Interface changes in a minibinder against human NEURL4

The binder covers a patch of strands and adjoining loops on human Neuralized-like protein 4 (NEURL4), where hydrophobic side chains lie among polar and charged ones. Nothing here has been assayed: structures and binding effects alike are computed.

Target sequence: TLEFLENHGKNILLSNGNRTATRVASYNQGIVVINQPLVPQLLVQVRIDFLNRQWTSSLVLGVITCAPERLNFPASACALKRAAWLLRGRGVFHNGLKICEKFGPNLDTCPEGTILGLRLDSSGGLHLHVNGVDQGVAVPDVPQPCHALVDLYGQCEQVTIVNP

Starting design, a 93-residue helical minibinder: SDALRLFLEARRIIEEGGDPEEALKKAKEAFELFIKEGNLEWAALTAVVIVRLLKKLGKDPEEIKKWIEIAIELAEKAGNKLLVEIARKLEKE

Computed backbone of the complex, before any changes:
């Protein structure tokens, strides 16, 4: 069963059997990680439940390729300097450096109710899904094992894991 | 859950600059349901929201103090240090 790990950003409160994550303070410290590594045929999906329009930037979505159980998370996912591949806004980032200016939709403008998905294809390519629609390969060859990560940043105060 | 739905409705009203009396009503309903469910962490967080609404509405200082004590007690019982810190800051605002 997919759940968020108990090791998470310090401003997160988990609920709903650890399938819902809520950022309860500030604008950051909201990193959560899915408990199972991505494998081909596994689609990890989260629904955006609550947005706070006070902020302009929103959630970051991606994967980490190191073991997440005892990681010390920084204040934001984009500060991860190793083993991270992230989607932020329209850009793709590797270890804090932008490697693609424009991929898929702008995450900063996704409304409440949007369902965002991550999966690996058979070649290790990382795919983004938006409301069930495959947006293509964001990262062509992600090392395995890797875990899906969500940073409840800025606007994004709550997400829930949903089954495909 | 009904409790979480009511909490989020109250948060939405606050965020959109809506009627704080309506938000307070929903927050109090959510609080009662979280207590009934035994969800001490969410009850504590909801009590914090209630305090902020009461302050915004200029309600009786004794009522505000009572809700602050409720928030602190629940956060401590839940063992959540972040919520205790949040609740205790209400005493200094």
């Amino acid at each position: 069963t997919l759940e968020f790990l108990e090791n998470h950003g310090k401003n997160i409160l988990l609920s709903n059997g650890n399938r819902t994550a809520t950022r309860v303070a500030s604008y950051n410290q909201g990193i959560v990680v899915i408990n199972q590594p991505l494998v081909p045929q596994l689609l990890v999906q989260v629904r955006i439940d609550f947005l706070n329009r006070q902020w302009t930037s929103s959630l970051v979505l991606g994967v980490i390729t190191c073991a997440p159980e005892r990681l010390n998370f920084p204040a934001s996912a984009c500060a991860l300097k190793r083993a991270a591949w992230l989607l932020r806004g329209r850009g793709v980032f590797h270890n804090g450096l932008k490697i693609c200016e424009k991929f898929g939709p702008n995450l900063d403008t996704c409304p409440e109710g949007t369902i965002l998905g991550l999966r690996l294809d058979s070649s290790g390519g990382l795919h983004l899904h938006v409301n069930g629609v495959d947006q293509g390969v964001a990262v062509p060859d992600v090392p395995q094992p890797c875990h899906a990560l969500v940073d409840l940043y800025g606007q994004c105060e709550q997400v829930t894991i949903v089954n495909p | 859950s009904d409790a979480l739905r009511l909490f989020l409705e109250a948060r939405r009203i606050i965020e959109e600059g809506g009627d704080p009396e309506e938000a307070l009503k929903k927050a109090k309903e959510a609080f009662e349901l979280f207590i009934k469910e035994g969800n001490l962490e969410w009850a504590a967080l909801t009590a914090v929201v209630i305090v902020r609404l009461l302050k915004k509405l200029g309600k009786d200082p004794e009522e505000i103090k009572k809700w602050i004590e409720i928030a602190i007690e629940l956060a401590e019982k839940a063992g959540n240090k972040l919520l205790v810190e949040i609740a205790r800051k209400l005493e200094k605002e």

Initially, the binder's helix 1 lies against target Phe50 and forms salt bridges with target Glu112 and Glu157, while helix 3 covers target Leu13, Thr22 and Val24. Each candidate is built on, and compared with, the current lead, the best design so far.

If the binder takes on L8F/W42F/L45Y/R52E/E85R, its engagement with the target is predicted to be enhanced. On helix 1, Phe8 keeps leucine's contact with target Phe50 and also reaches Thr22 and Glu157. On helix 3, Phe42 adds target Val24 and Tyr45 adds target Leu13. Binder positions 52 and 85 make no lasting contact. The pose shifts, and binder Arg12 takes over the salt bridge to target Glu157 from Arg11. Broader hydrophobic coverage plausibly explains the gain, though no single replacement can be credited. All five carry forward.

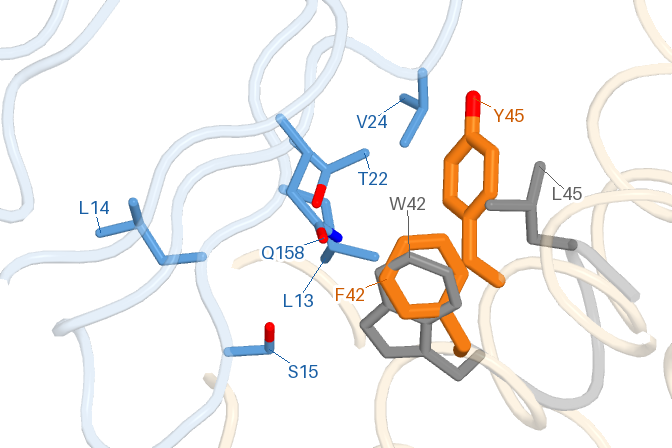
W42F/L45Y beside target Leu13, Thr22 and Val24, with old side chains gray, new ones orange and target residues blue. Here and below, any dashes link polar atoms that lie close in one sampled model; the description keeps to bonds found in a majority of the models.

As far as predicted binding goes, E15Y/Y45F is detrimental. On helix 1, Glu15 hydrogen-bonds to the backbone of target Ser26; Tyr15 instead lies against target Phe50 and bonds to Asn52 and Glu157. Binder Phe45 loses target Leu13 as the pose shifts. The new contacts apparently do not repay those lost, and the current lead stands.

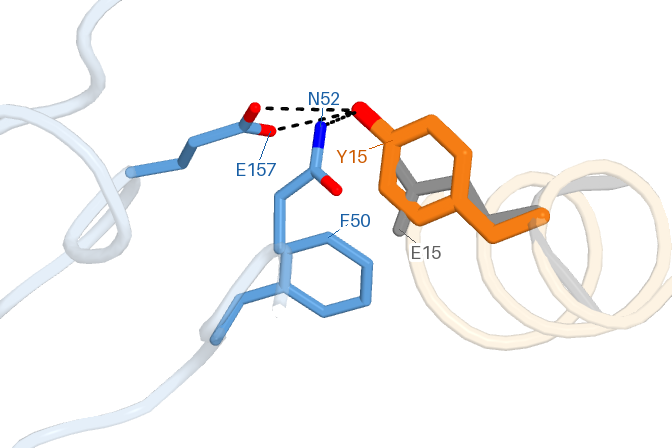
E15Y near target Phe50, Asn52 and Glu157, with the old binder overlaid on the new pose.

E15Q/Y45F within the binding region is expected to disfavor binding. Binder Gln15 trades the bond to target Ser26 for bonds to Asn52 and the Leu51 backbone, and binder Phe45 again lacks target Leu13. The pose is different, suggesting that these contacts come at the expense of the overall fit. Neither replacement is kept.

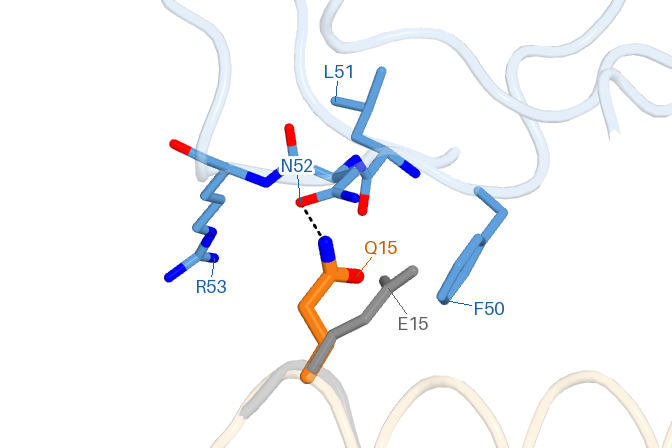
E15Q near target Phe50, Leu51 and Asn52, with the old binder overlaid on the new pose.

Under R85E/I86L, the modelled interface becomes stronger. Position 85 regains its original glutamate, but neither of these helix 5 positions holds a steady contact with the target before or after. The contacts do not explain the gain; leucine's greater helix propensity may contribute. This candidate becomes the current lead.

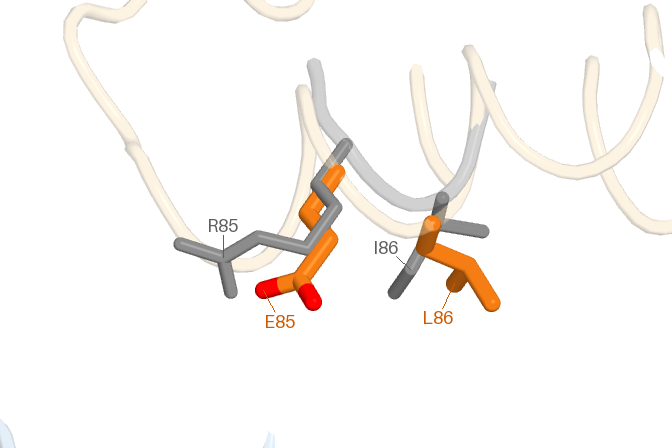
R85E/I86L, with no target residue near enough to be drawn.

Here Y45L/E85R/L86I is examined. Predicted binding is greatly diminished. Binder Tyr45 had covered target Leu13 and Val24, and now the binder cannot be placed reliably. The first candidate also carries Arg85 and Ile86 yet has a defined interface, which implicates position 45: leucine may cover too little of this surface. The current lead is retained.

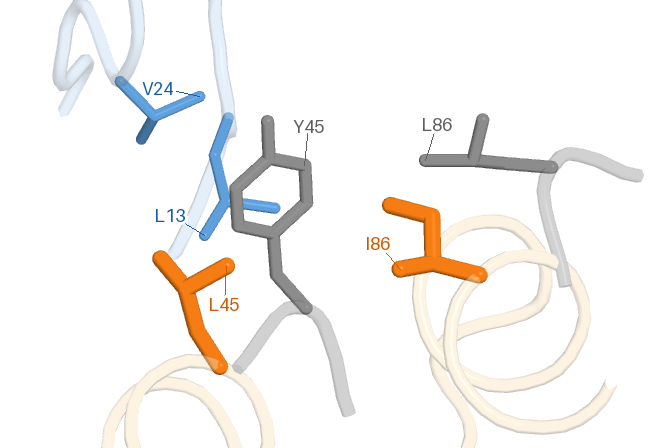
Y45L/L86I with target Leu13 and Val24.

If the binder takes on R12N/E41S, its engagement is expected to be roughly preserved. Binder Asn12 loses arginine's salt bridge to target Glu157, but neighboring binder Arg11 forms one, perhaps compensating. On helix 3, the short Ser41 only grazes target Leu13 and Ser15, against which glutamate had rested. The pair is not adopted.

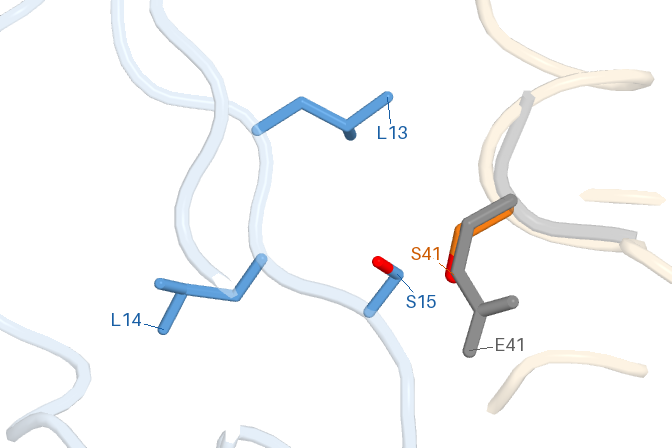
E41S beside target Leu13, Leu14 and Ser15.

For computed binding, Y45W/E85R/L86I is strongly detrimental. No dependable pose emerges. Again only position 45 separates this design from the first candidate, so the bulkier indole probably fits poorly where tyrosine meets target Leu13 and Val24. The candidate is dropped.

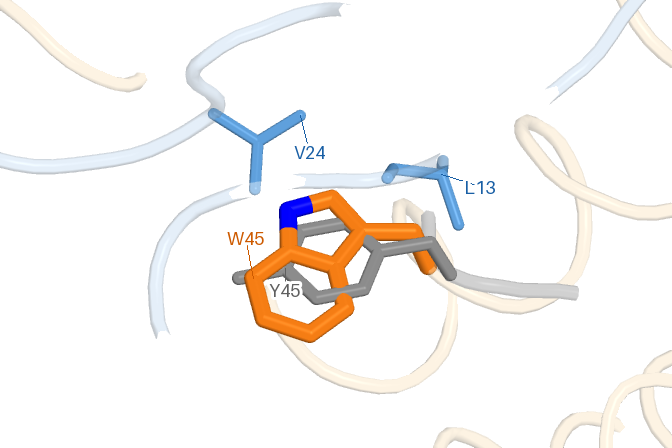
Y45W with target Leu13 and Val24.

E16S/N80M, at the edge of the binding region, is predicted to disfavor binding. On helix 1, Ser16 gives up glutamate's faint contact with target Gln54. In a binder loop, Asn80 had brushed target Leu13 and Leu14, whereas Met80 brushes only Leu13. Binder Leu4 and Arg5 meanwhile gain contact with target Phe50, so the contacts offer no clear explanation. The current lead stays.

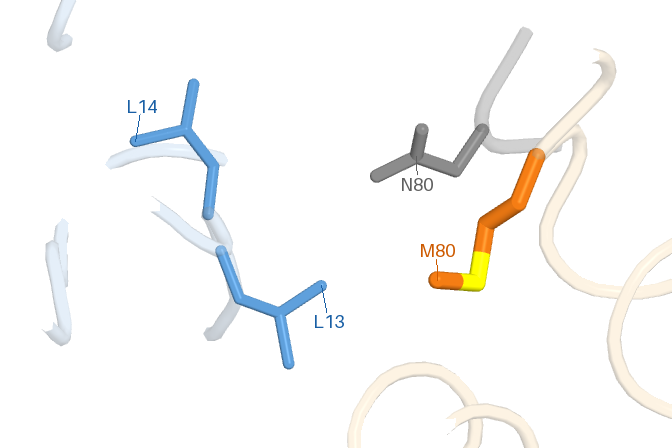
N80M near target Leu13 and Leu14.

Under L4F/L82W, the interface is predicted to become much stronger. On helix 1, Leu4 scarcely reaches target Gln158, whereas Phe4 rests against both Gln158 and Phe50. On helix 5, Trp82 exchanges leucine's marginal contacts with target Glu6 and His8 for packing against Leu13. Binder Arg11 moves a backbone hydrogen bond from target Val24 to Arg23, despite the like charge, and binder Glu15 loses its bond to target Ser26. The larger rings likely bury more hydrophobic surface, although their separate contributions are unknown. Both enter the current lead.

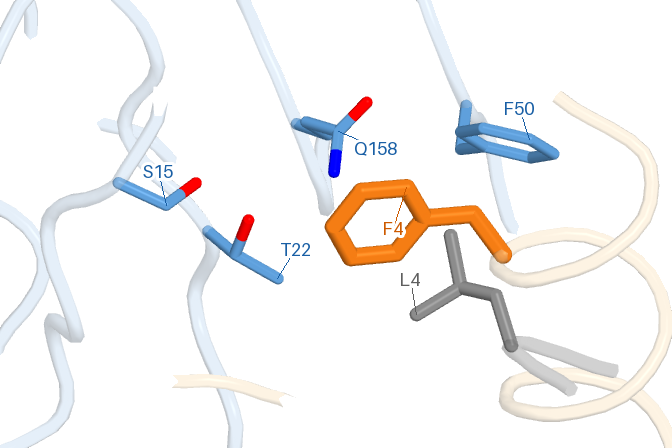
L4F with target Ser15, Thr22, Phe50 and Gln158.

The next candidate carries F8Y/Y45V. Modelled binding is sharply diminished. Binder Phe8 had contacted target Thr22, Phe50 and Glu157, and binder Tyr45 target Leu13 and Val24; the new placement is too uncertain to interpret. Burying a hydroxyl at position 8, losing the ring at 45, or both could be responsible. Neither is retained.

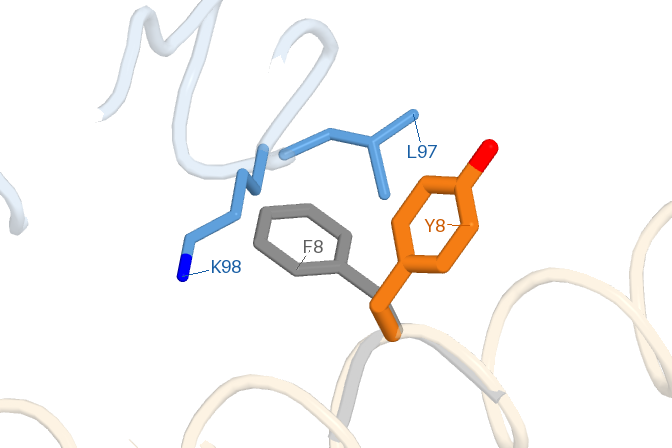
F8Y with target Leu97 and Lys98, the old binder overlaid on the new pose.

If the binder takes on R12T, its predicted engagement is impaired. Binder Arg12 lies along target Asn52 and pairs with Glu157, while the short, neutral threonine only skims Asn52. Unlike in the R12N/E41S case, binder Arg11 already pairs with target Glu157 in the current lead, so it may have no further compensation to offer. Arg12 stays.

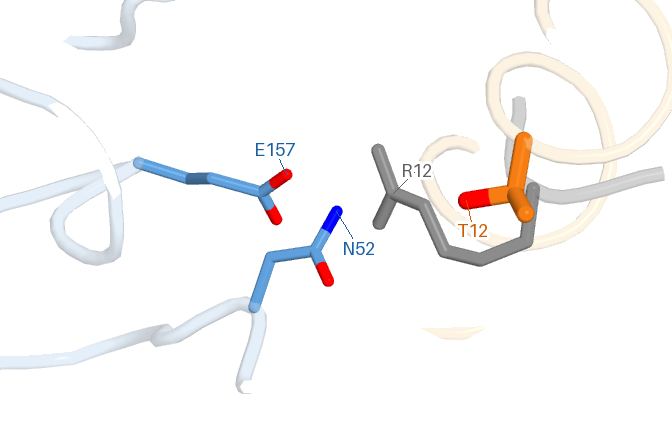
R12T beside target Asn52 and Glu157.

As far as modelled binding goes, E16R/Y45F/L83I is detrimental. Binder Arg16 loses glutamate's hydrogen bond to target Gln54. Binder Phe45 still covers target Leu13 and Val24, and Ile83 on helix 5 still meets Leu13. Elsewhere, binder Glu15 approaches the like-charged target Glu157. The lost bond and added repulsion may account for the decline, and the set is discarded.

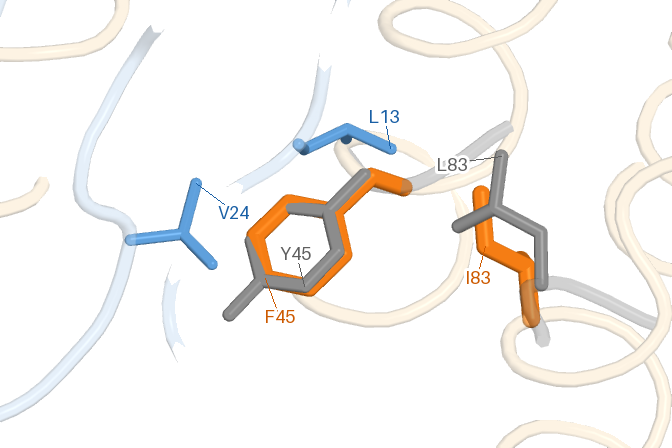
Y45F/L83I beside target Leu13 and Val24.

R5Y/Y45F within the binding region is computed to disfavor binding slightly. Position 5 on helix 1 only grazes target Phe50 with either side chain, and binder Phe45 keeps target Leu13 and Val24. These unchanged contacts leave the small loss unexplained. The current lead holds.

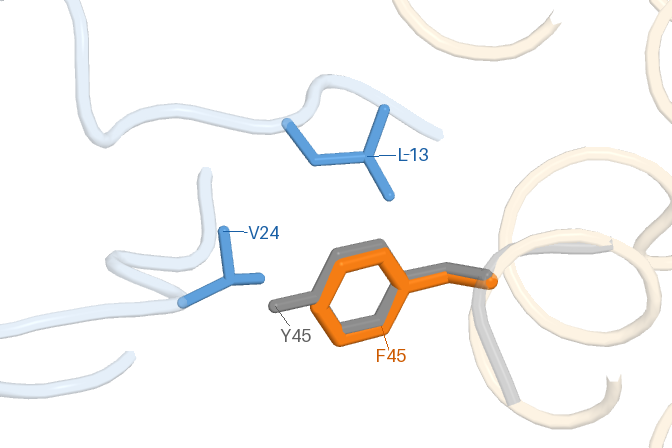
Y45F beside target Leu13 and Val24.

Under E41N/Y45F, the predicted interface is about as strong as before. Binder Asn41 leaves target Ser15 to contact Leu13 and hydrogen-bond to the Leu14 backbone, while binder Phe45 keeps tyrosine's partners. The new bond may offset binder Phe4 losing target Gln158 and binder Glu15 nearing target Glu157. The pair is not carried forward.

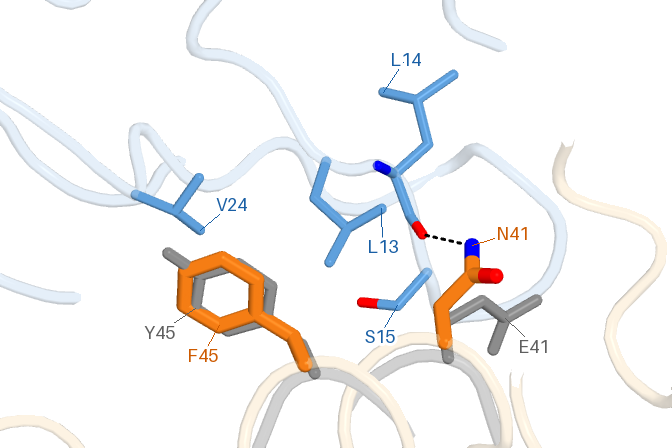
E41N/Y45F with target Leu13, Leu14, Ser15 and Val24.

The best design overall is the candidate that introduces L4F/L82W. It differs from the start by L4F/L8F/W42F/L45Y/R52E/L82W/I86L and is predicted to bind far better, with a confidently modelled interface.

Final sequence: SDAFRLFFEARRIIEEGGDPEEALKKAKEAFELFIKEGNLEFAAYTAVVIVELLKKLGKDPEEIKKWIEIAIELAEKAGNKWLVELARKLEKE

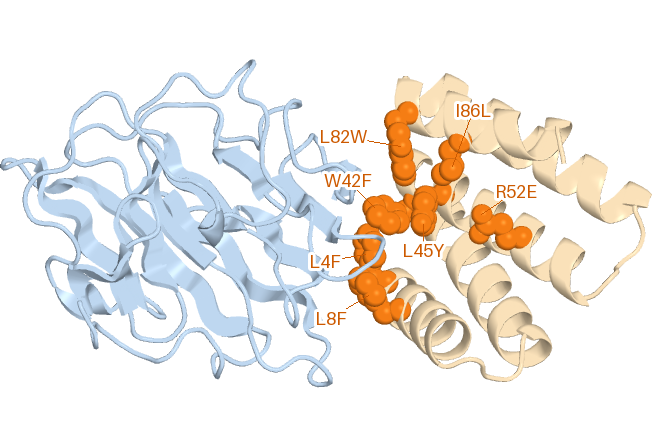
The final complex, with the target pale blue, the binder pale orange and side chains that differ from the start as orange spheres.

The predictions favor aromatic coverage of two hydrophobic areas. Binder Phe4 and Phe8 cover target Phe50. Binder Phe42 and Tyr45 span target Leu13 and Val24, with binder Trp82 and Leu83 also meeting Leu13. Polar side chains complete the interface: binder Arg11 and Arg12 pair with target Glu157, Arg11 also bonds to the target backbone, and binder Glu16 bonds to target Gln54. Binder position 41 appears tolerant of small polar residues, and Glu85 with Leu86 is favored without steady target contact.

The predictions argue most strongly against leucine or tryptophan at binder position 45 and against F8Y/Y45V. They also disfavor R12T and the combinations that replace binder Glu15 or Glu16. Phenylalanine at 45 is never tested alone, but no candidate carrying it improves on its lead, leaving tyrosine the best-supported choice.